Designing a minibinder against the RimM PRC barrel

The target is the PRC barrel domain of ribosome maturation factor RimM from Francisella tularensis subsp. tularensis.

Target sequence: EDEVYFKDLIGCSVKNINNDSFGVVVDIIETDANEVLVCKEDNSEYLIPYVKQYIVSEDLNSKKIVVDWEYDY

Starting binder sequence: NKKKKKKRKRKKRSSKYRLKFVSPRILRKLLKQFQKPIRKEAKSGGPGQRPEIIPQFEDVLQEIEEALKALKS

Here is the predicted structure of the unmutated complex.
Amino acid sequence: EDEVYFKDLIGCSVKNINNDSFGVVVDIIETDANEVLVCKEDNSEYLIPYVKQYIVSEDLNSKKIVVDWEYDY
Amino acid sequence: NKKKKKKRKRKKRSSKYRLKFVSPRILRKLLKQFQKPIRKEAKSGGPGQRPEIIPQFEDVLQEIEEALKALKS
């Protein structure tokens, strides 16, 4: 299964390596260099660059993405 | 890895970036995030420690500003 489309990332839950929740991916923003995950939880929005440095792992079967990100970024 | 998407991606729909479809509020957040160095351990923000990935962010910053200009008309 090598068909990771950006739309398949929408709906995935996002947590960091400390198990802090960033909500779910609601949109993907494409830029020239990288994509950005738009994650929403309640009244908070988190914009996390979709790059290997910040994306620790992703499991599209379980719809979970683990990021190296923090709330105050 | 035969994920050249030949089996699914009829034709990779786009080379155009979607920043122009993003709300100004999100664009301003992206601008702020991409102006920061990698803050994790370099939260010092010091001039010696941030840019392992940041060069791509400068190109993205320019794209974001152009998208914001397109929206304000």

Every structure and binding outcome here is predicted from a model of the interface, not measured.

The first candidate makes K9Q in a binder loop, I26V in its first helix and I53Y in its second. The starting design has no reliable placement on the target, so the old contacts are unknown. Is it fair to say that this candidate outperforms the start? No, it is predicted to underperform. It cannot be placed either, and the start remains the running best.

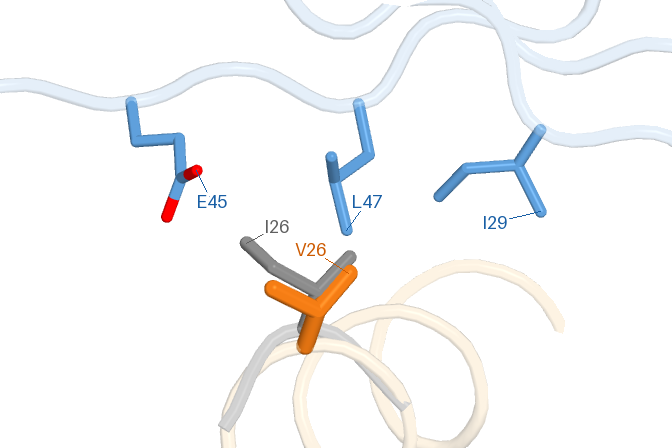
I26V near target Ile29, Glu45 and Leu47, with the old side chain gray, the new one orange and target residues blue. In every panel, a dashed line is a polar contact in that particular model; the text counts only contacts that most of the models share.

Do L30I and E63D, one in each helix and neither with known contacts, do anything to binding? Yes, they are predicted to weaken it. Both substitutions are chemically conservative, and without a trustworthy pose the loss is unexplained.

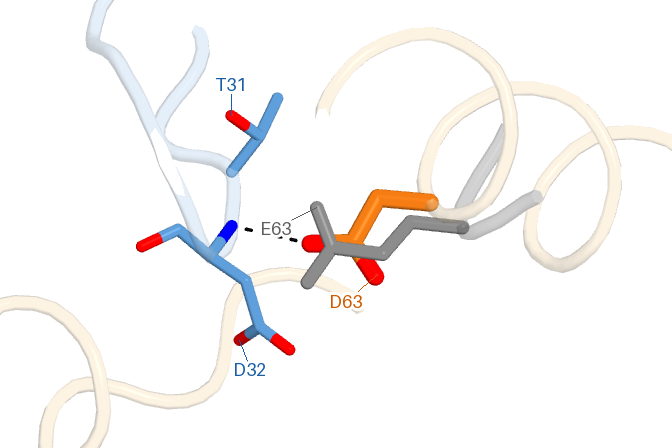
E63D beside target Thr31 and Asp32.

K2H and E63H put histidine in place of a loop lysine and a second-helix glutamate, both without established partners. Is the effect on affinity enhancing, neutral or detrimental? Detrimental, by prediction. The placement stays uncertain, so no contact accounts for it.

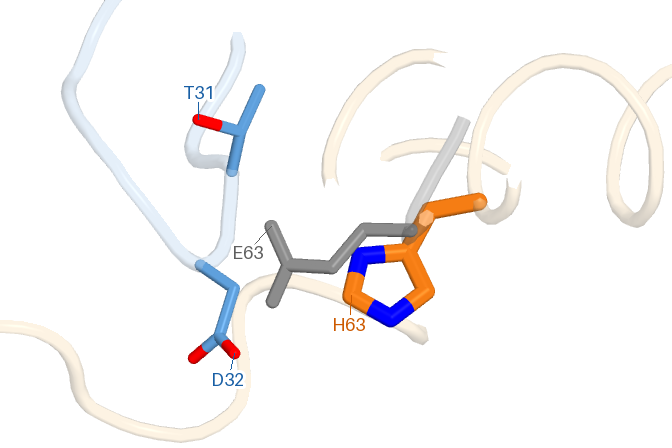
E63H beside target Thr31 and Asp32.

How do R8F, Y17H and L19A, at three loop positions with undetermined contacts, affect the bound state? The modelled bound state is destabilised. No dependable pose emerges to separate the three effects.

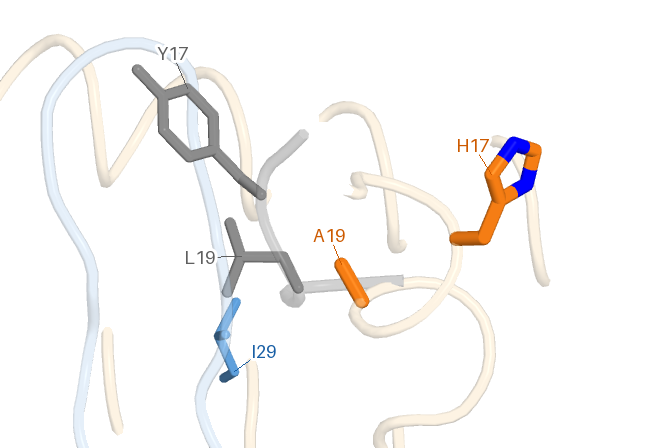
Y17H and L19A near target Ile29, with the old binder superimposed on the new pose.

K9Y, L30W and I38Y bring aromatic rings to one loop position and two in the first helix, whose partners are unknown. Does this candidate bind more tightly than the running best? No, it is expected to bind less tightly. Where the rings would lie remains unsettled.

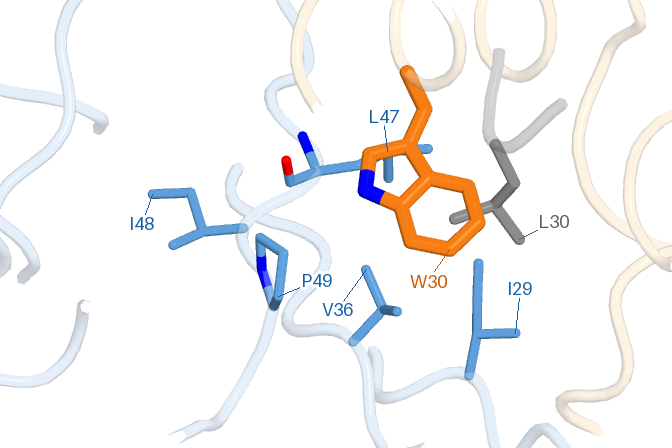
L30W among target Ile29, Val36, Leu47 and Pro49.

K7R and K29Q replace lysines with no known contacts, one in a loop and one in the first helix. Can we say that this candidate beats the running best? No, it is predicted to fall short, again without a reliable structure to suggest why.

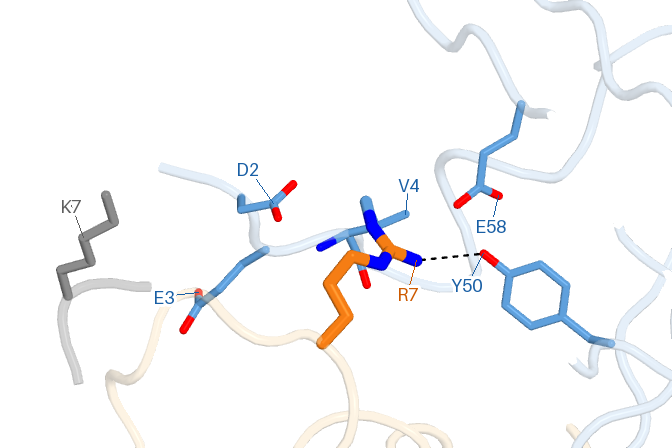
K7R near target Asp2, Glu3 and Glu58, with the old binder overlaid on the new pose.

Do V22H in a loop and I53L in the second helix, where the old contacts are also unknown, change binding at all? Yes, predicted binding is far stronger, and the binder takes a definite pose. Its His22 hydrogen-bonds to target Asp27 and the backbone of Ile28, and rests on target Ile29. Its Leu53 lies against target Val51, Gln53 and Tyr54. Histidine offers side-chain hydrogen bonds that valine cannot, and leucine's shape may fit better than isoleucine's, but neither can be credited alone. Both are carried forward in the new running best.

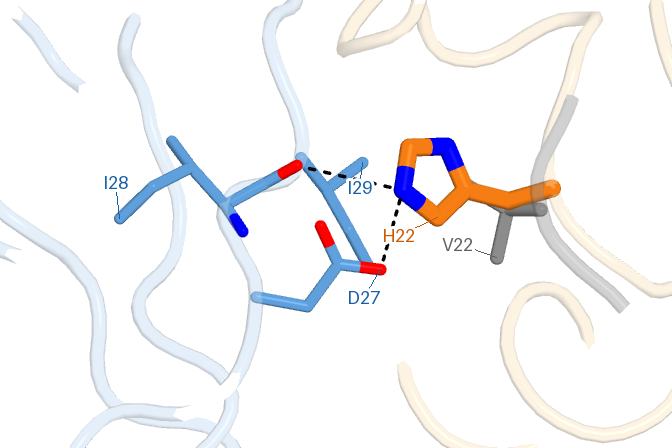
V22H beside target Asp27, Ile28 and Ile29.

Next come K12H, Q33Y and K36H. The binder's loop Lys12 has no lasting contact, while its first-helix Gln33 and Lys36 touch target Leu47 and Tyr73 respectively. Is the effect on affinity enhancing, neutral or detrimental? About neutral in the model, so the running best stands. Binder His12 grazes target Glu3, and the other two keep their partners, with His36 adding a hydrogen bond to the backbone of target Tyr73. The rings seem mostly to reproduce existing contacts.

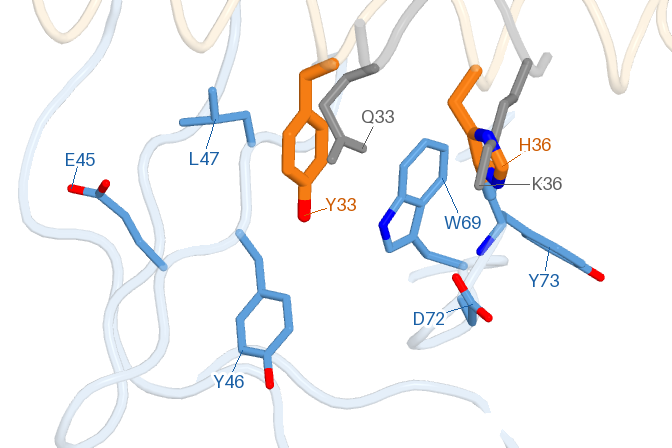
Q33Y and K36H near target Leu47, Trp69 and Tyr73.

Binder Lys29 forms a salt bridge and a hydrogen bond with target Glu45 and leans on target Leu47. In the second helix, binder Val60 brushes target Thr31, Ala33 and Asn34. What do K29R and V60S do to the bound state? They are predicted to destabilise it. Binder Arg29 keeps only the polar contacts, and Ser60 hydrogen-bonds to target Thr31 and Asn34. The binder shifts, losing links that include its Arg25 to target Glu45 and its Gln56 to target Asn34. The new bonds may not repay what is displaced.

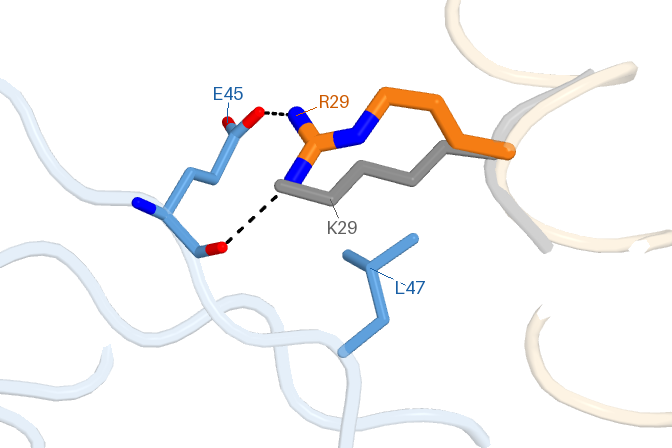
K29R beside target Glu45 and Leu47.

R13M, H22Q and L30V replace the binder's hydrogen-bonding His22, its loop Arg13, which meets target Phe6 and Glu30, and its Leu30, which sits on target Ile29, Val36 and Leu47. Does this candidate bind more tightly? No, far less tightly by prediction, and the pose becomes unreliable. Losing a salt bridge, removing the histidine ring and shortening a hydrophobic side chain could each contribute.

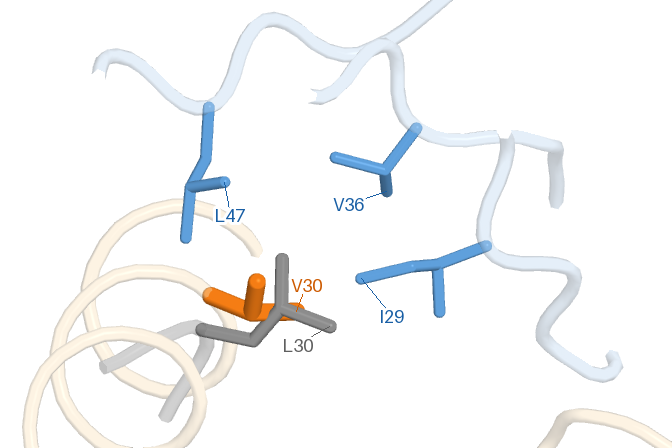
L30V among target Ile29, Val36 and Leu47.

The binder's loop Tyr17 rests on target Phe6 and Ile28 and pairs backbones with target Glu30. Its second-helix Gln56 touches target Ala33 and hydrogen-bonds to target Asn34. Is it true that Y17L with Q56E outperforms the running best? No, it is predicted to do far worse and has no dependable placement. Leucine may cover less surface than the ring, and glutamate brings negative charge toward an acidic stretch of the target.

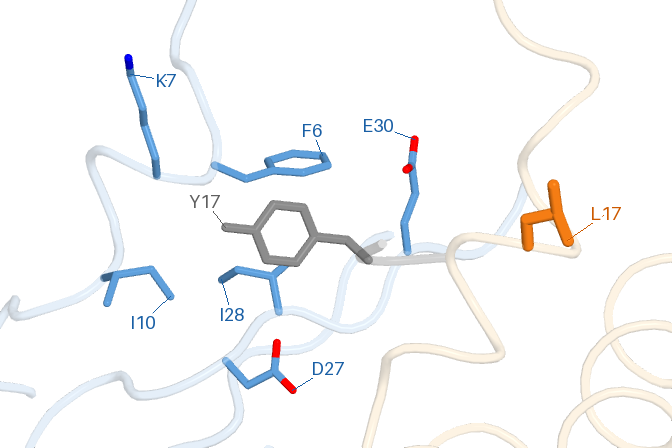
Y17L near target Phe6, Ile28 and Glu30, with the candidate overlaid on the earlier pose.

Binder Gln33 touches target Leu47, while binder Phe34 and Phe57, one from each helix, meet target Pro49 and also target Val36 and Tyr54 respectively. Do Q33Y, F34V and F57V do anything to binding? Yes, they greatly weaken predicted binding, leaving no clear pose. Since Q33Y appeared in a neutral candidate, the likelier cause is that valines cannot fill the space of the two rings.

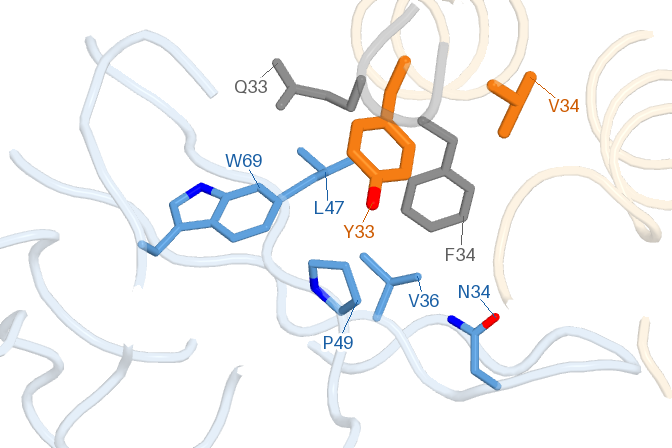
Q33Y and F34V near target Val36, Leu47 and Pro49.

K12L, L30N and Q33P replace the binder's unengaged Lys12 and two of its residues that lie on target Leu47. Would you class the effect on affinity as enhancing, neutral or detrimental? Strongly detrimental in the model, and the new contacts cannot be assigned. Asparagine probably suits the hydrophobic patch poorly, and proline may disrupt the first helix.

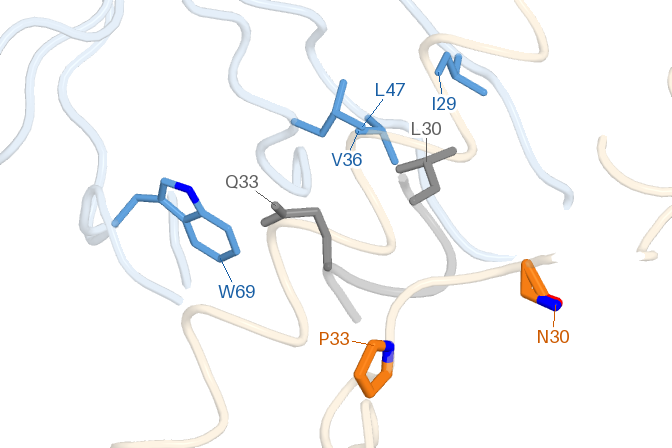
L30N and Q33P near target Ile29, Val36, Leu47 and Trp69, with the candidate overlaid on the earlier pose.

In the binder's first helix, Ile26 touches target Ile29, Lys29 engages target Glu45 and Leu47, and Gln33 also meets that leucine. How would you characterise the impact of I26R, K29R and Q33L on the bound state? It is stabilised in the prediction, and all three enter the running best. Binder Arg26 forms salt bridges with target Asp27 and Glu45 while lying across target Ile29 and Val38. Binder Arg29 keeps the lysine's contacts, and Leu33 reaches target Leu47, Pro49 and Trp69. Arginine plausibly suits a hydrophobic patch edged with acids, and leucine extends the nonpolar contact. Together these gains appear to outweigh losses such as binder Arg25's salt bridge.

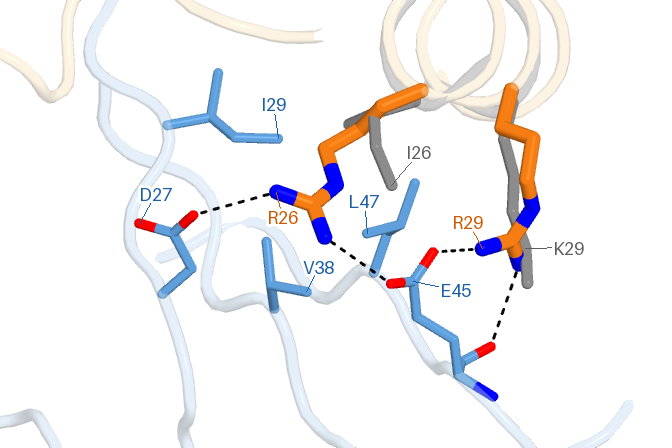
I26R and K29R near target Asp27, Ile29, Val38, Glu45 and Leu47.

In the binder's loop, Lys2 has no regular partner and Ser15 hydrogen-bonds to target Glu30, while its Val60 skims the target loop around Ala33. Do K2F, S15A and V60S give tighter binding? No, the computed binding is weaker. Binder Phe2 finds no steady partner, Ala15 meets target Thr31 and Asp32, and Ser60 again bonds to target Thr31 and Asn34. The pose moves and binder Tyr17 loses its contacts, which may explain the decline. Both candidates with V60S shift and do worse, though neither isolates it.

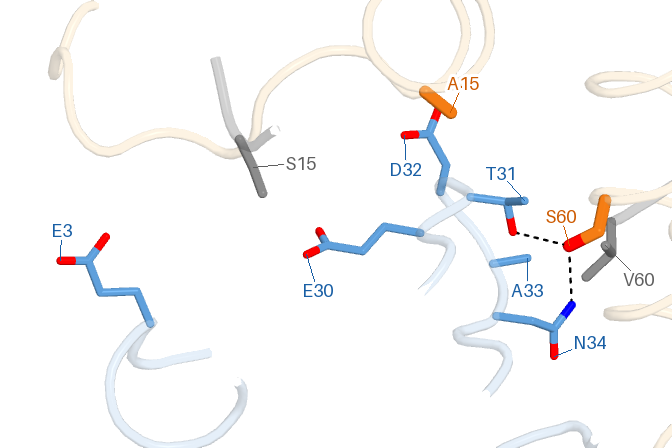
V60S and S15A near target Glu30, Thr31, Asp32 and Asn34.

K2F, P37L and K40R change one loop residue and two in the first helix, none in consistent contact with the target. Is it fair to say that this candidate outperforms the running best? Yes, it is predicted to, and all three are carried forward. Binder Phe2 lies on target Tyr50, and binder Leu37 on target Pro49 and Trp69. Binder Arg40 hydrogen-bonds to the backbone of target Asp72 and touches target Tyr73. A few contacts elsewhere lapse, but engaging idle positions probably compensates, and removing proline may steady the helix.

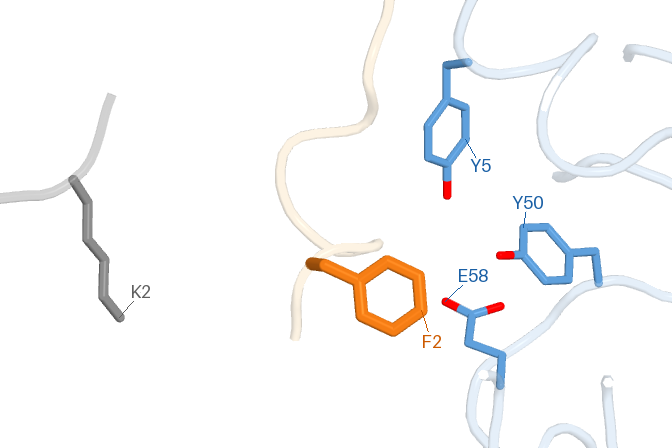
K2F near target Tyr5, Tyr50 and Glu58, with the old binder overlaid on the new pose.

In the binder's loop, Lys4 has no stable contact and Ser14 only grazes target Glu3. Do K4F and S14A make any difference to binding? Yes, they weaken it in the model. Neither new residue holds on to the target, but the pose shifts and binder Tyr17 again lets go of target Phe6, Ile28 and Glu30. Residues with little direct contact may still help position the loop.

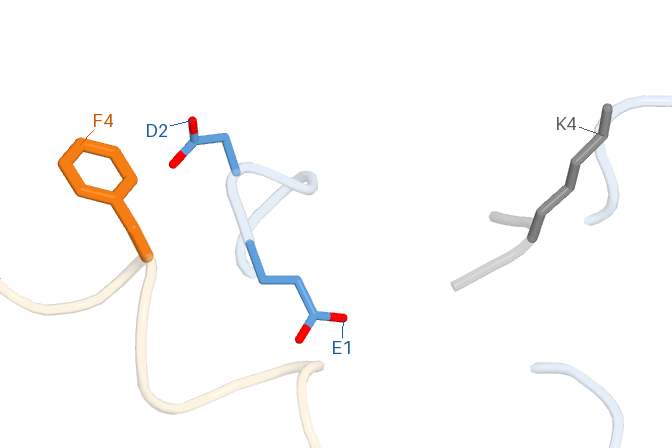
K4F near target Glu1 and Asp2, with the old binder superimposed on the new pose.

K4F and Q56D replace the binder's free Lys4 and its Gln56, which hydrogen-bonds to target Asn34. Is the effect on affinity enhancing, neutral or detrimental? It is predicted to be strongly detrimental. Binder Phe4 just reaches target Tyr5, and Asp56 touches target Ala33 but lacks the hydrogen bond. Binder His22 also loses its bond to the backbone of target Ile28. Both acids tried at binder position 56 accompany large losses, suggesting that negative charge is unwelcome there, although neither is tested alone.

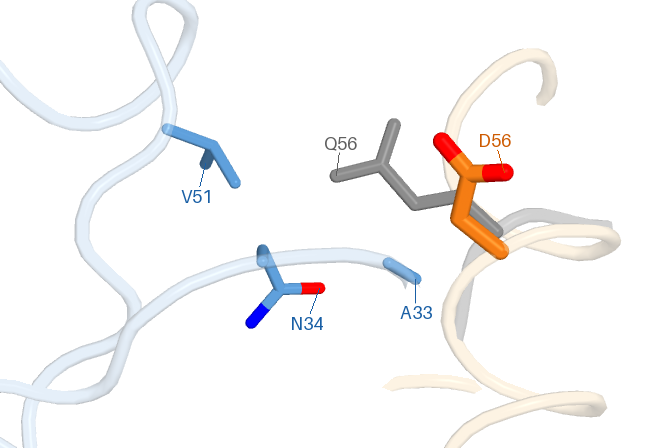
Q56D beside target Ala33, Asn34 and Val51.

The best design overall carries K2F, V22H, I26R, K29R, Q33L, P37L, K40R and I53L. It has a confidently modelled interface and is predicted to bind far better than the start.

Final binder sequence: NFKKKKKRKRKKRSSKYRLKFHSPRRLRRLLKLFQKLIRREAKSGGPGQRPELIPQFEDVLQEIEEALKALKS

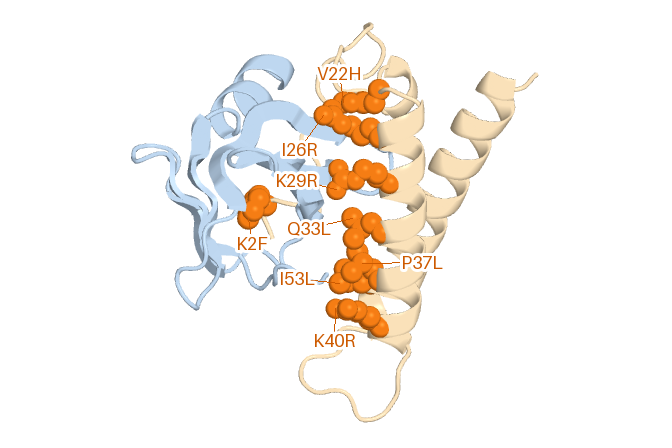
The final complex, with the target pale blue, the binder pale orange and side chains that differ from the start as orange spheres.

The predictions favor a binder that covers the target's hydrophobic surface, formed by Ile29, Val36, Leu47, Pro49, Val51, Tyr54 and Trp69, with sizeable nonpolar side chains. Here these are leucines at binder positions 30, 33, 37 and 53 and phenylalanines at 34 and 57. In the binder's loop, aromatic Tyr17 and Phe2 extend the coverage to target Phe6 and Tyr50 respectively.

Around that core, they favor long, positive side chains at binder positions 26 and 29, facing the target's acidic Asp27 and Glu45, and at 40, beside the target's C-terminal end. They also favor hydrogen bonds from binder His22 to the backbone of target Ile28, from neutral binder Gln56 to target Asn34, and from the binder backbone at 17 and 19 to that of target Glu30.

They disfavor smaller or polar replacements in the hydrophobic core, proline in the first helix, an acid at binder position 56, serine at 60, and loop changes that dislodge binder Tyr17. Because every candidate combines substitutions, these preferences for single positions remain inferences.